Side-chain substitutions in a minibinder against SecB

A histidine stands out among the prolines and leucines of the binding site on SecB, a bacterial protein-export chaperone, because its ring can both pack and form hydrogen bonds. The binder is a helical protein of 80 residues. All structures and effects on binding described here are computed, and none has been measured.

SecB sequence: MNDSIPPIVADPNSVTPSNLPVMVHAQYVKDASFENPGAPQSLKGGQDQPKMDVNITLDAKPLEDPQVKSLYEVSIRLSARAFRGDQTIYIAEILYGVAVSMPNVAEEHHHPLLLVEMPKLAFPFARKVLADLIQDGGYPPLLLGPVDFAAMYLERFAKKDPEAATKQA

Starting binder: PSQEEWQKAQEQMRELFELARRIRAARKNGDPAVGELEKEYERRAKELKEVAKKFAESGYKPVASMISLYLILLKIMLEQ

Here is the predicted structure of the unmutated complex.
Amino acid sequence: MNDSIPPIVADPNSVTPSNLPVMVHAQYVKDASFENPGAPQSLKGGQDQPKMDVNITLDAKPLEDPQVKSLYEVSIRLSARAFRGDQTIYIAEILYGVAVSMPNVAEEHHHPLLLVEMPKLAFPFARKVLADLIQDGGYPPLLLGPVDFAAMYLERFAKKDPEAATKQA
Amino acid sequence: PSQEEWQKAQEQMRELFELARRIRAARKNGDPAVGELEKEYERRAKELKEVAKKFAESGYKPVASMISLYLILLKIMLEQ
């Protein structure tokens, strides 16, 4: 065993149990786009590393199917814009979908399962698709770091239940 | 909820996950300590259920749902 490998910093998602109570029916790219407006000049060496704007958007929608109950599509939209000053180098965006059902999960748990736990499992695949797209555009692949999906969930949804808020206001 | 309250709950969840891993290892190895580990797991799981209940009663149902789901996932892990 090679002892020179540095310790791995804990991924905020590393404590997720690996066996989710879901059935995954399909995974797919719903949309992919790449814009390379300054090519070929933007590909020349000897330039500063571009800066990156990255945006991640999660969604879940119910799907109707006569044979499958509790069917949803979880989607991850990944957008990356590379730039130098005011010059856009590239814009890459993908929308990645997972069709999933959870027939043995009580409805009260569906929301966090779809918007925290499913993104934890799907994100590595979605980020590889984005990295491959950027590489096909002639640029080094963008290696997105770990994402704290629980924190994203709380930021988006953790405001108080309106019914309970009347106790404090 | 406050970031501090959520951070405390996350640490309880992390500790319970680690205990679940120890239980699985103890079962695989025939470790006689497994019974004590399982009792401690049940105690901590009950505590975390009360944490989720308090979040729900304070109007933080999404946080409570997330904690409750985690407990279900751990139970599934231990049953396999």

Binder helix 3 runs past this histidine, SecB H109, from the helical residues Y153 and L154 to the loop residues L20 and P21. Binder helix 1 touches SecB V15 and L154. Each mutant is made from, and compared with, the reference, meaning the best design up to that point.

1. L69F decreases predicted affinity. Binder L69 lies against SecB H109, P112 and L113, whereas the mutant has no reliably modelled binding mode. A rigid aromatic ring may fit this spot less well than leucine.

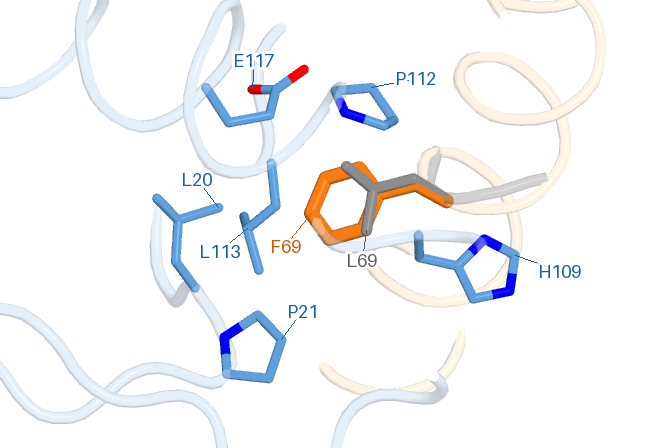
L69F laid onto the reference pose near SecB H109, P112 and L113, with the old side chain gray, the new one orange and target residues blue. Only one of the repeated predictions is pictured each time, with dashes for its possible hydrogen bonds; the text goes by what most predictions agree on, which may be fewer bonds.

2. With P62I/L69I, predicted binding is reduced. In the reference, binder P62 rests on the rings of SecB Y153 and F157, and binder L69 on the H109 patch. The mutant cannot be placed with confidence. Both new side chains are hydrophobic, so shape may matter, but their effects cannot be separated.

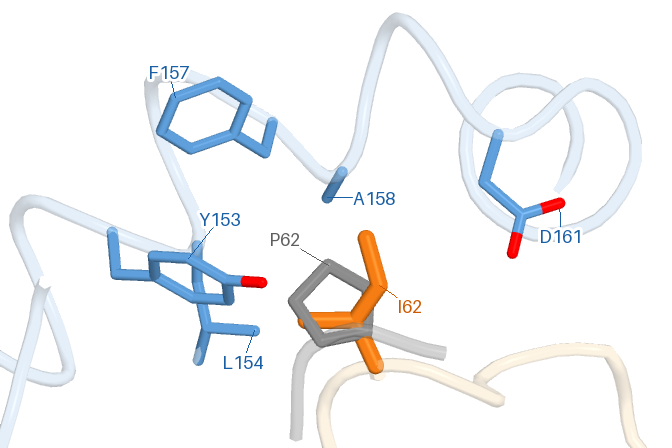
P62I beside SecB Y153, L154 and F157.

3. S65A/I76R increases predicted affinity and becomes the reference. Binder A65 keeps the serine's contact with SecB P112 but gives up its hydrogen bond to the SecB E108 backbone. Binder R76 packs against SecB P21, as the isoleucine did. Binder M77 gains contact with SecB P17, while binder Q80 loses its hydrogen bond to SecB N19. These exchanges do not clearly explain the gain.

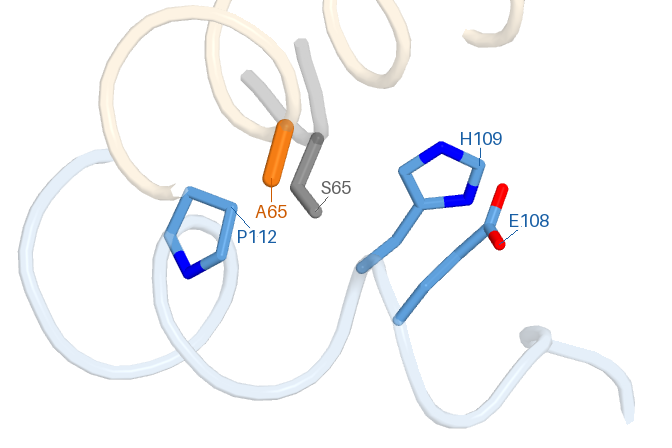
S65A beside SecB E108, H109 and P112.

4. Predicted binding is greatly improved by M66L/I72S/L74F, which is carried forward. Binder M66 touched SecB P112, V116, A150 and Y153, whereas leucine settles on V116 and L154. Binder S72 largely withdraws from SecB H109, and binder S68 gains a backbone hydrogen bond to that histidine. Binder F74 adds SecB V15 to the leucine's contact with P17, and binder F17 gains SecB S14 and P17, although binder Y70 leaves SecB P17 and binder L73 leaves SecB E117. Better coverage of the V15 loop plausibly contributes, but no substitution can be credited alone.

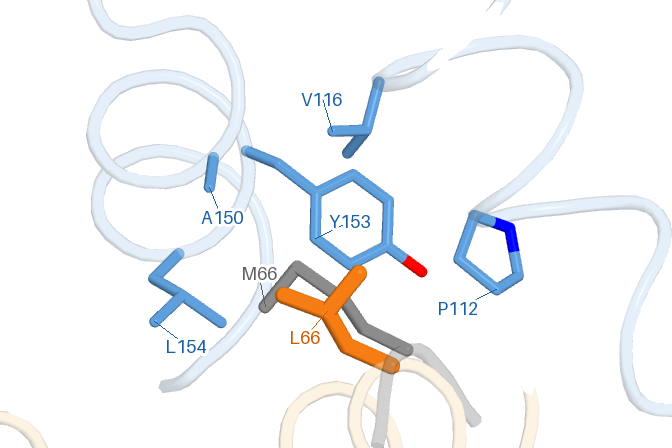
M66L among SecB P112, V116, A150, Y153 and L154.

5. P62D/V63A/R76E lowers predicted affinity. Binder D62 forms hydrogen bonds to SecB Y153 and the A158 backbone, but lacks the proline's packing on F157. Binder A63 hardly reaches SecB L154, which the valine covered. Binder E76 loses both the arginine's contact with SecB P21 and the hydrogen bond it makes in the reference to the N104 backbone. The bonds from binder S68 to SecB H109 also disappear. The new polar contacts apparently fail to offset these losses.

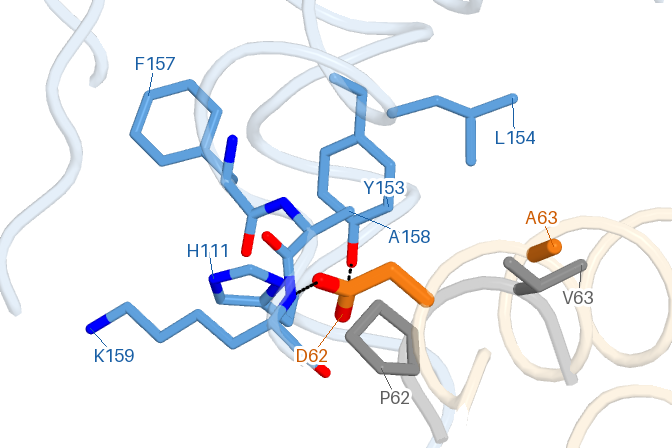
P62D and V63A near SecB Y153, L154, F157 and A158.

6. For L73R, predicted affinity decreases sharply. Binder L73 nestles among SecB P17, L20 and P21, and with arginine no dependable complex emerges. These nonpolar side chains probably offer a charged group little in return for the water it must shed.

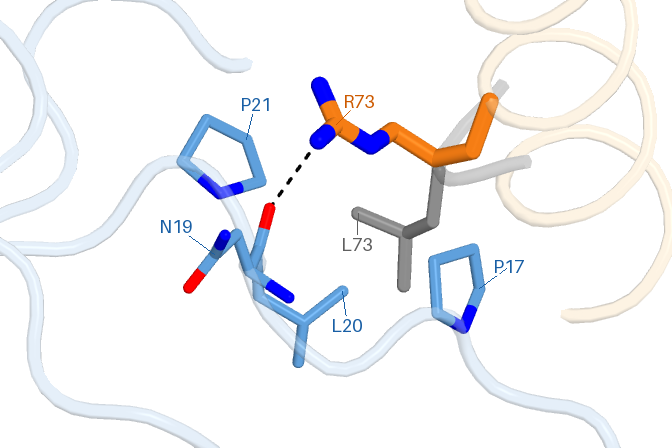
L73R beside SecB P17, N19, L20 and P21.

7. A65D reduces predicted binding. The binder's alanine sits against SecB P112, while aspartate only grazes P112 and H109. A carboxylate is probably a poor substitute for a small, neutral side chain next to the proline ring.

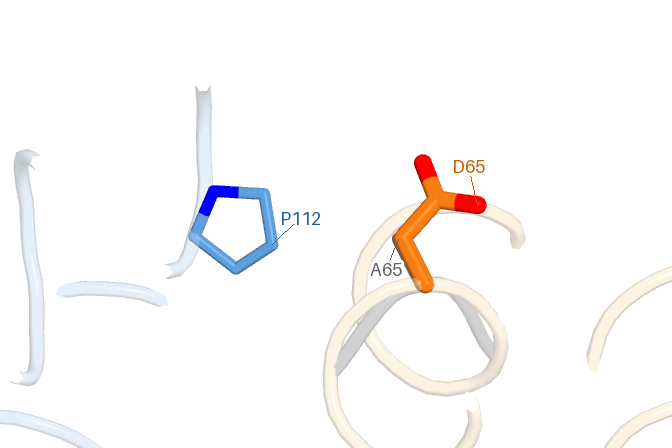
A65D near SecB P112, with the reference binder laid onto the mutant pose.

8. A large decrease in predicted affinity follows P62M/L66Y/F74L. Binder M62 trades SecB A158 for H111, binder Y66 trades SecB L154 for P112 and A150, and binder L74 keeps SecB P17 but loses V15. The binder shifts, and despite some new contacts, the hydrogen bonds from its S68 backbone to SecB H109 and from its Y70 to SecB E117 break. The bulkier residues at 62 and 66 may displace helix 3.

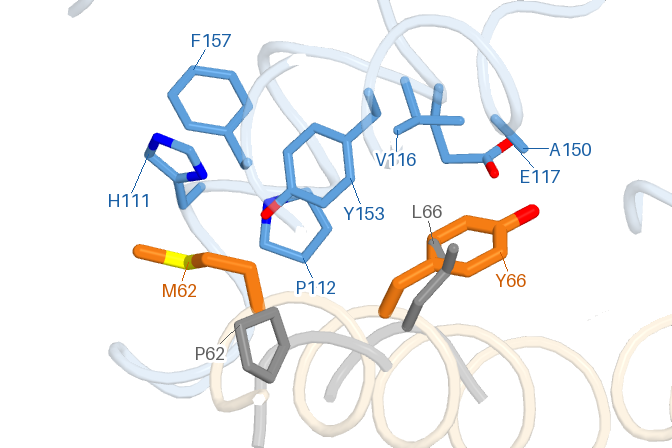
L66Y and P62M near SecB H111, P112, V116, A150, Y153 and F157.

9. Under S68Q/L69M/L73M, predicted binding is strongly reduced. Binder S68 hydrogen-bonds to SecB H109 through both backbone and side chain, whereas glutamine scarcely touches it. Binder M69 retains the leucine's partners, and binder M73 keeps SecB P17 and L20 but loses P21. The lost histidine bonds are a plausible cause, although S68Q is not tested alone.

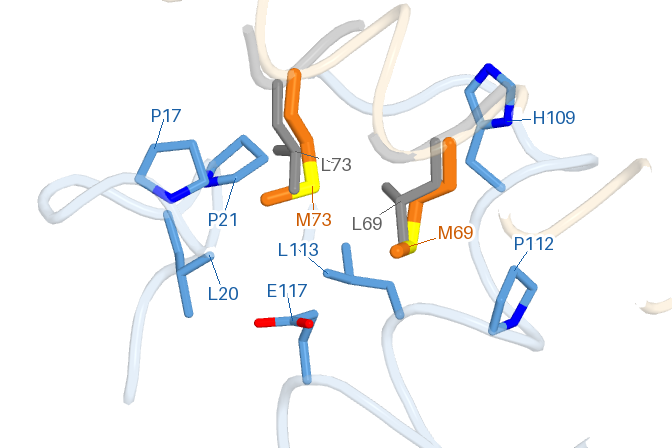
L69M and L73M near SecB P17, L20, P21, H109, P112 and L113.

10. A65N/L69F/R76P greatly decreases predicted affinity. Binder N65 leaves SecB P112, and binder P76 leaves SecB P21 and N104. Binder F69 keeps the leucine's partners and adds SecB E117, but the binder moves, separating its S68 from SecB H109 and its L66 from SecB V116. Proline may also distort helix 3, since it lacks the amide hydrogen that helical bonding requires.

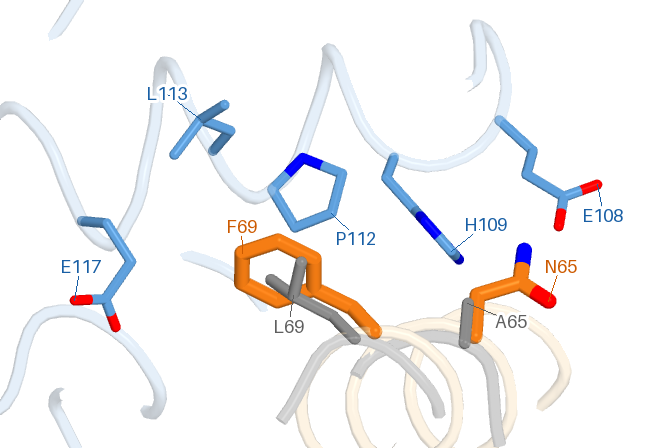
L69F and A65N near SecB E108, H109, P112, L113 and E117.

11. With L73M alone, predicted binding is reduced. The binder's methionine keeps SecB L20 and reaches T16, but gives up P17 and P21. Binder L66 also loses SecB L154. Hydrophobicity thus appears insufficient at 73, where branched leucine may fill the space between the prolines better than a flexible, linear chain.

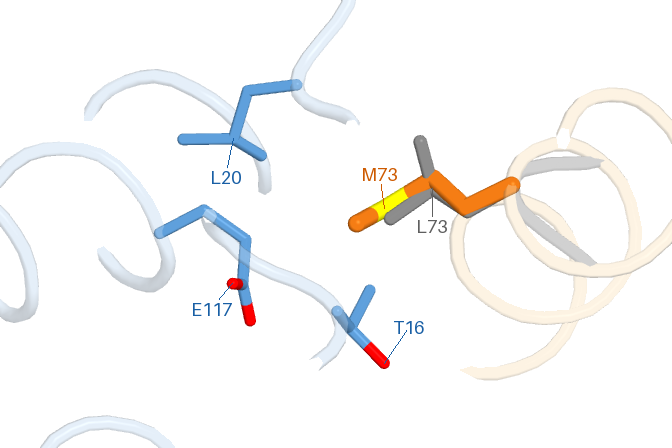
L73M near SecB T16, L20 and E117, with the reference binder laid onto the mutant pose.

12. Predicted affinity decreases with P1I/F17P. Binder position 1 goes from brushing SecB A158 to having no stable contact. Binder F17 spans SecB S14, V15, T16 and P17, whereas proline only skims S14. The binder repositions, its W6 and Q10 gaining SecB I8 while its F74 loses SecB P17. Removing the ring and placing proline in helix 1 is the likelier cause.

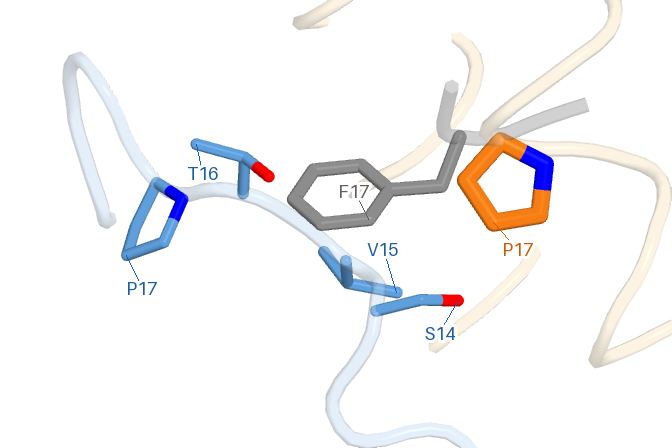
F17P beside SecB S14, V15, T16 and P17.

13. F17V/L73I/M77F also reduces predicted binding. Binder V17 keeps SecB V15 and P17 but loses S14 and T16, and binder I73 keeps SecB P17 but loses L20 and P21. Binder F77 packs on SecB P17, which the methionine hardly reached, and binder M13 gains SecB V15. These additions seem not to compensate for the narrower coverage of the loop.

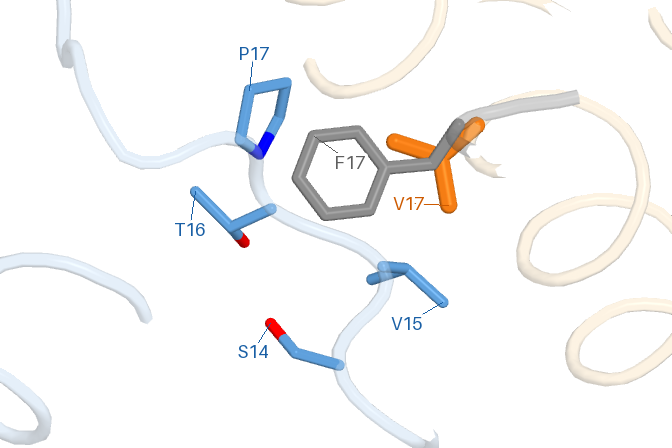
F17V beside SecB S14, V15, T16 and P17.

14. For F17H/L66P, the decrease in predicted affinity is large. Binder F17 covered the SecB V15 loop and binder L66 lay on SecB V116 and L154, but the mutant yields no trustworthy pose. A more polar ring at 17, a proline disrupting helix 3, or both may be responsible.

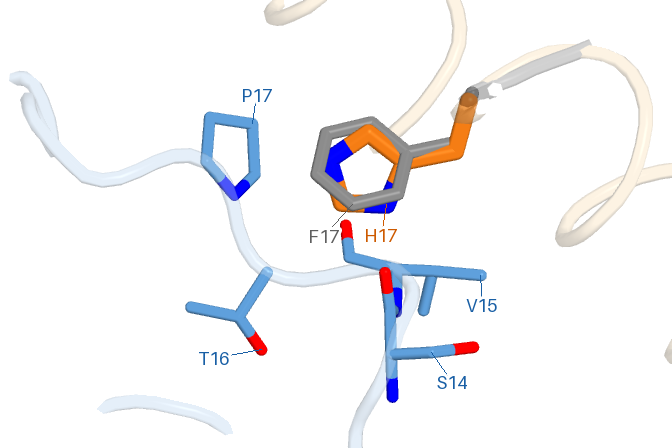
F17H laid onto the reference pose beside SecB S14, V15, T16 and P17.

15. S72G decreases predicted affinity. The binder's serine makes only marginal contact with SecB H109, and glycine makes no stable contact. Binder Y70 also loses its hydrogen bond to SecB K120. The small direct change explains little, but glycine may loosen helix 3.

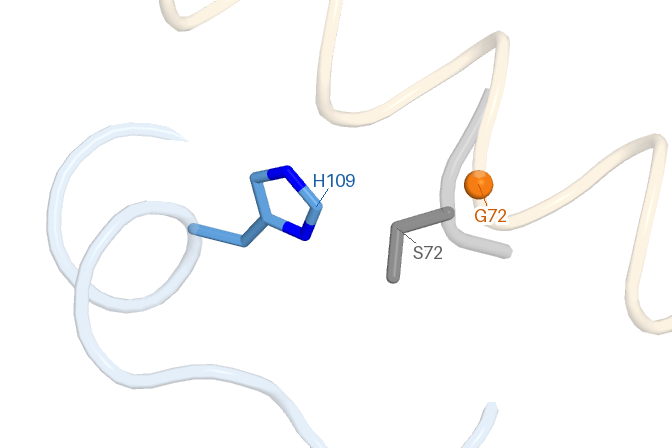
S72G near SecB H109.

16. Predicted binding is reduced by F74V. The binder's phenylalanine covers SecB V15 and P17, and valine holds neither. Binder F17 also loses SecB S14, and binder Y70 loses SecB V15. The large ring probably supports a cluster of aromatic side chains against this loop.

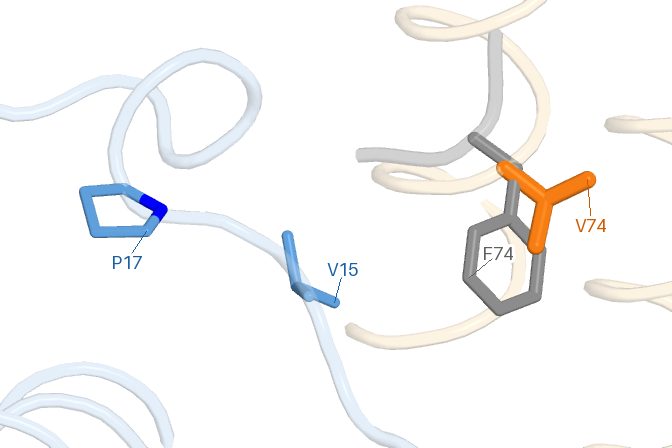
F74V near SecB V15 and P17.

17. Q10H increases predicted affinity and is retained. Binder Q10 had no lasting contact, whereas histidine packs against SecB V9 and V15. Binder Q3 and Q7 now touch SecB I8, and Q7 hydrogen-bonds to its backbone. The flat ring appears to help gather the SecB N-terminal segment against helix 1.

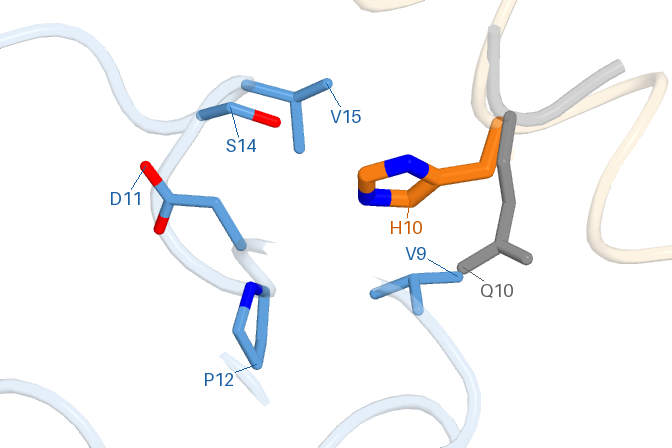
Q10H near SecB V9, D11, P12, S14 and V15.

The best design overall is mutant 17, which carries Q10H/S65A/M66L/I72S/L74F/I76R. Its interface is modelled with confidence, and its predicted binding is greatly improved over the start.

Final binder: PSQEEWQKAHEQMRELFELARRIRAARKNGDPAVGELEKEYERRAKELKEVAKKFAESGYKPVAALISLYLSLFKRMLEQ

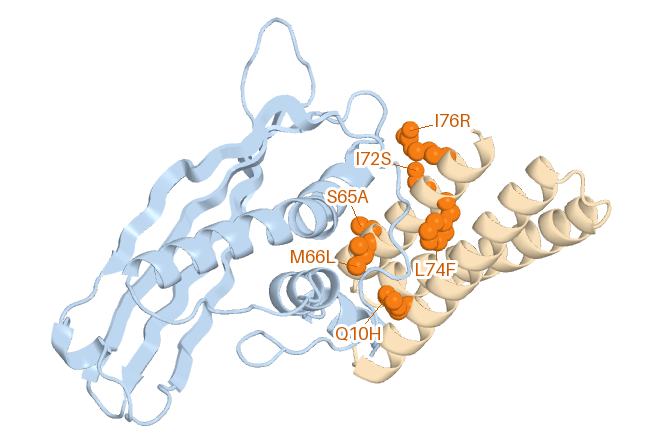
The final complex, with SecB pale blue, the binder pale orange and side chains that differ from the start as orange spheres.

For SecB, the predictions favor closely fitted nonpolar side chains along binder helix 3. Leucine is preferred at 69, against SecB H109, P112 and L113, and at 73, against SecB P17, L20 and P21. They also favor rings along the SecB loop from V9 to P17: histidine at binder position 10 and phenylalanine at 17 and 74. Small residues suit binder positions 65 and 72, with alanine preferred to aspartate at 65 and serine to glycine at 72.

On evidence from combined substitutions only, binder P62, V63 and L66 suit the SecB surface formed by V116, A150, Y153, L154 and F157, and binder S68 and R76 suit hydrogen bonding to SecB H109 and the N104 backbone, respectively. Binder Y70, which was never varied, supplies hydrogen bonds to SecB E117 and K120.

The predictions disfavor charge at binder positions 65 and 73, an aromatic ring at 69, methionine at 73 and a small side chain at 74. Every mutant that introduces proline into a binder helix also has reduced predicted binding, although each carries other substitutions.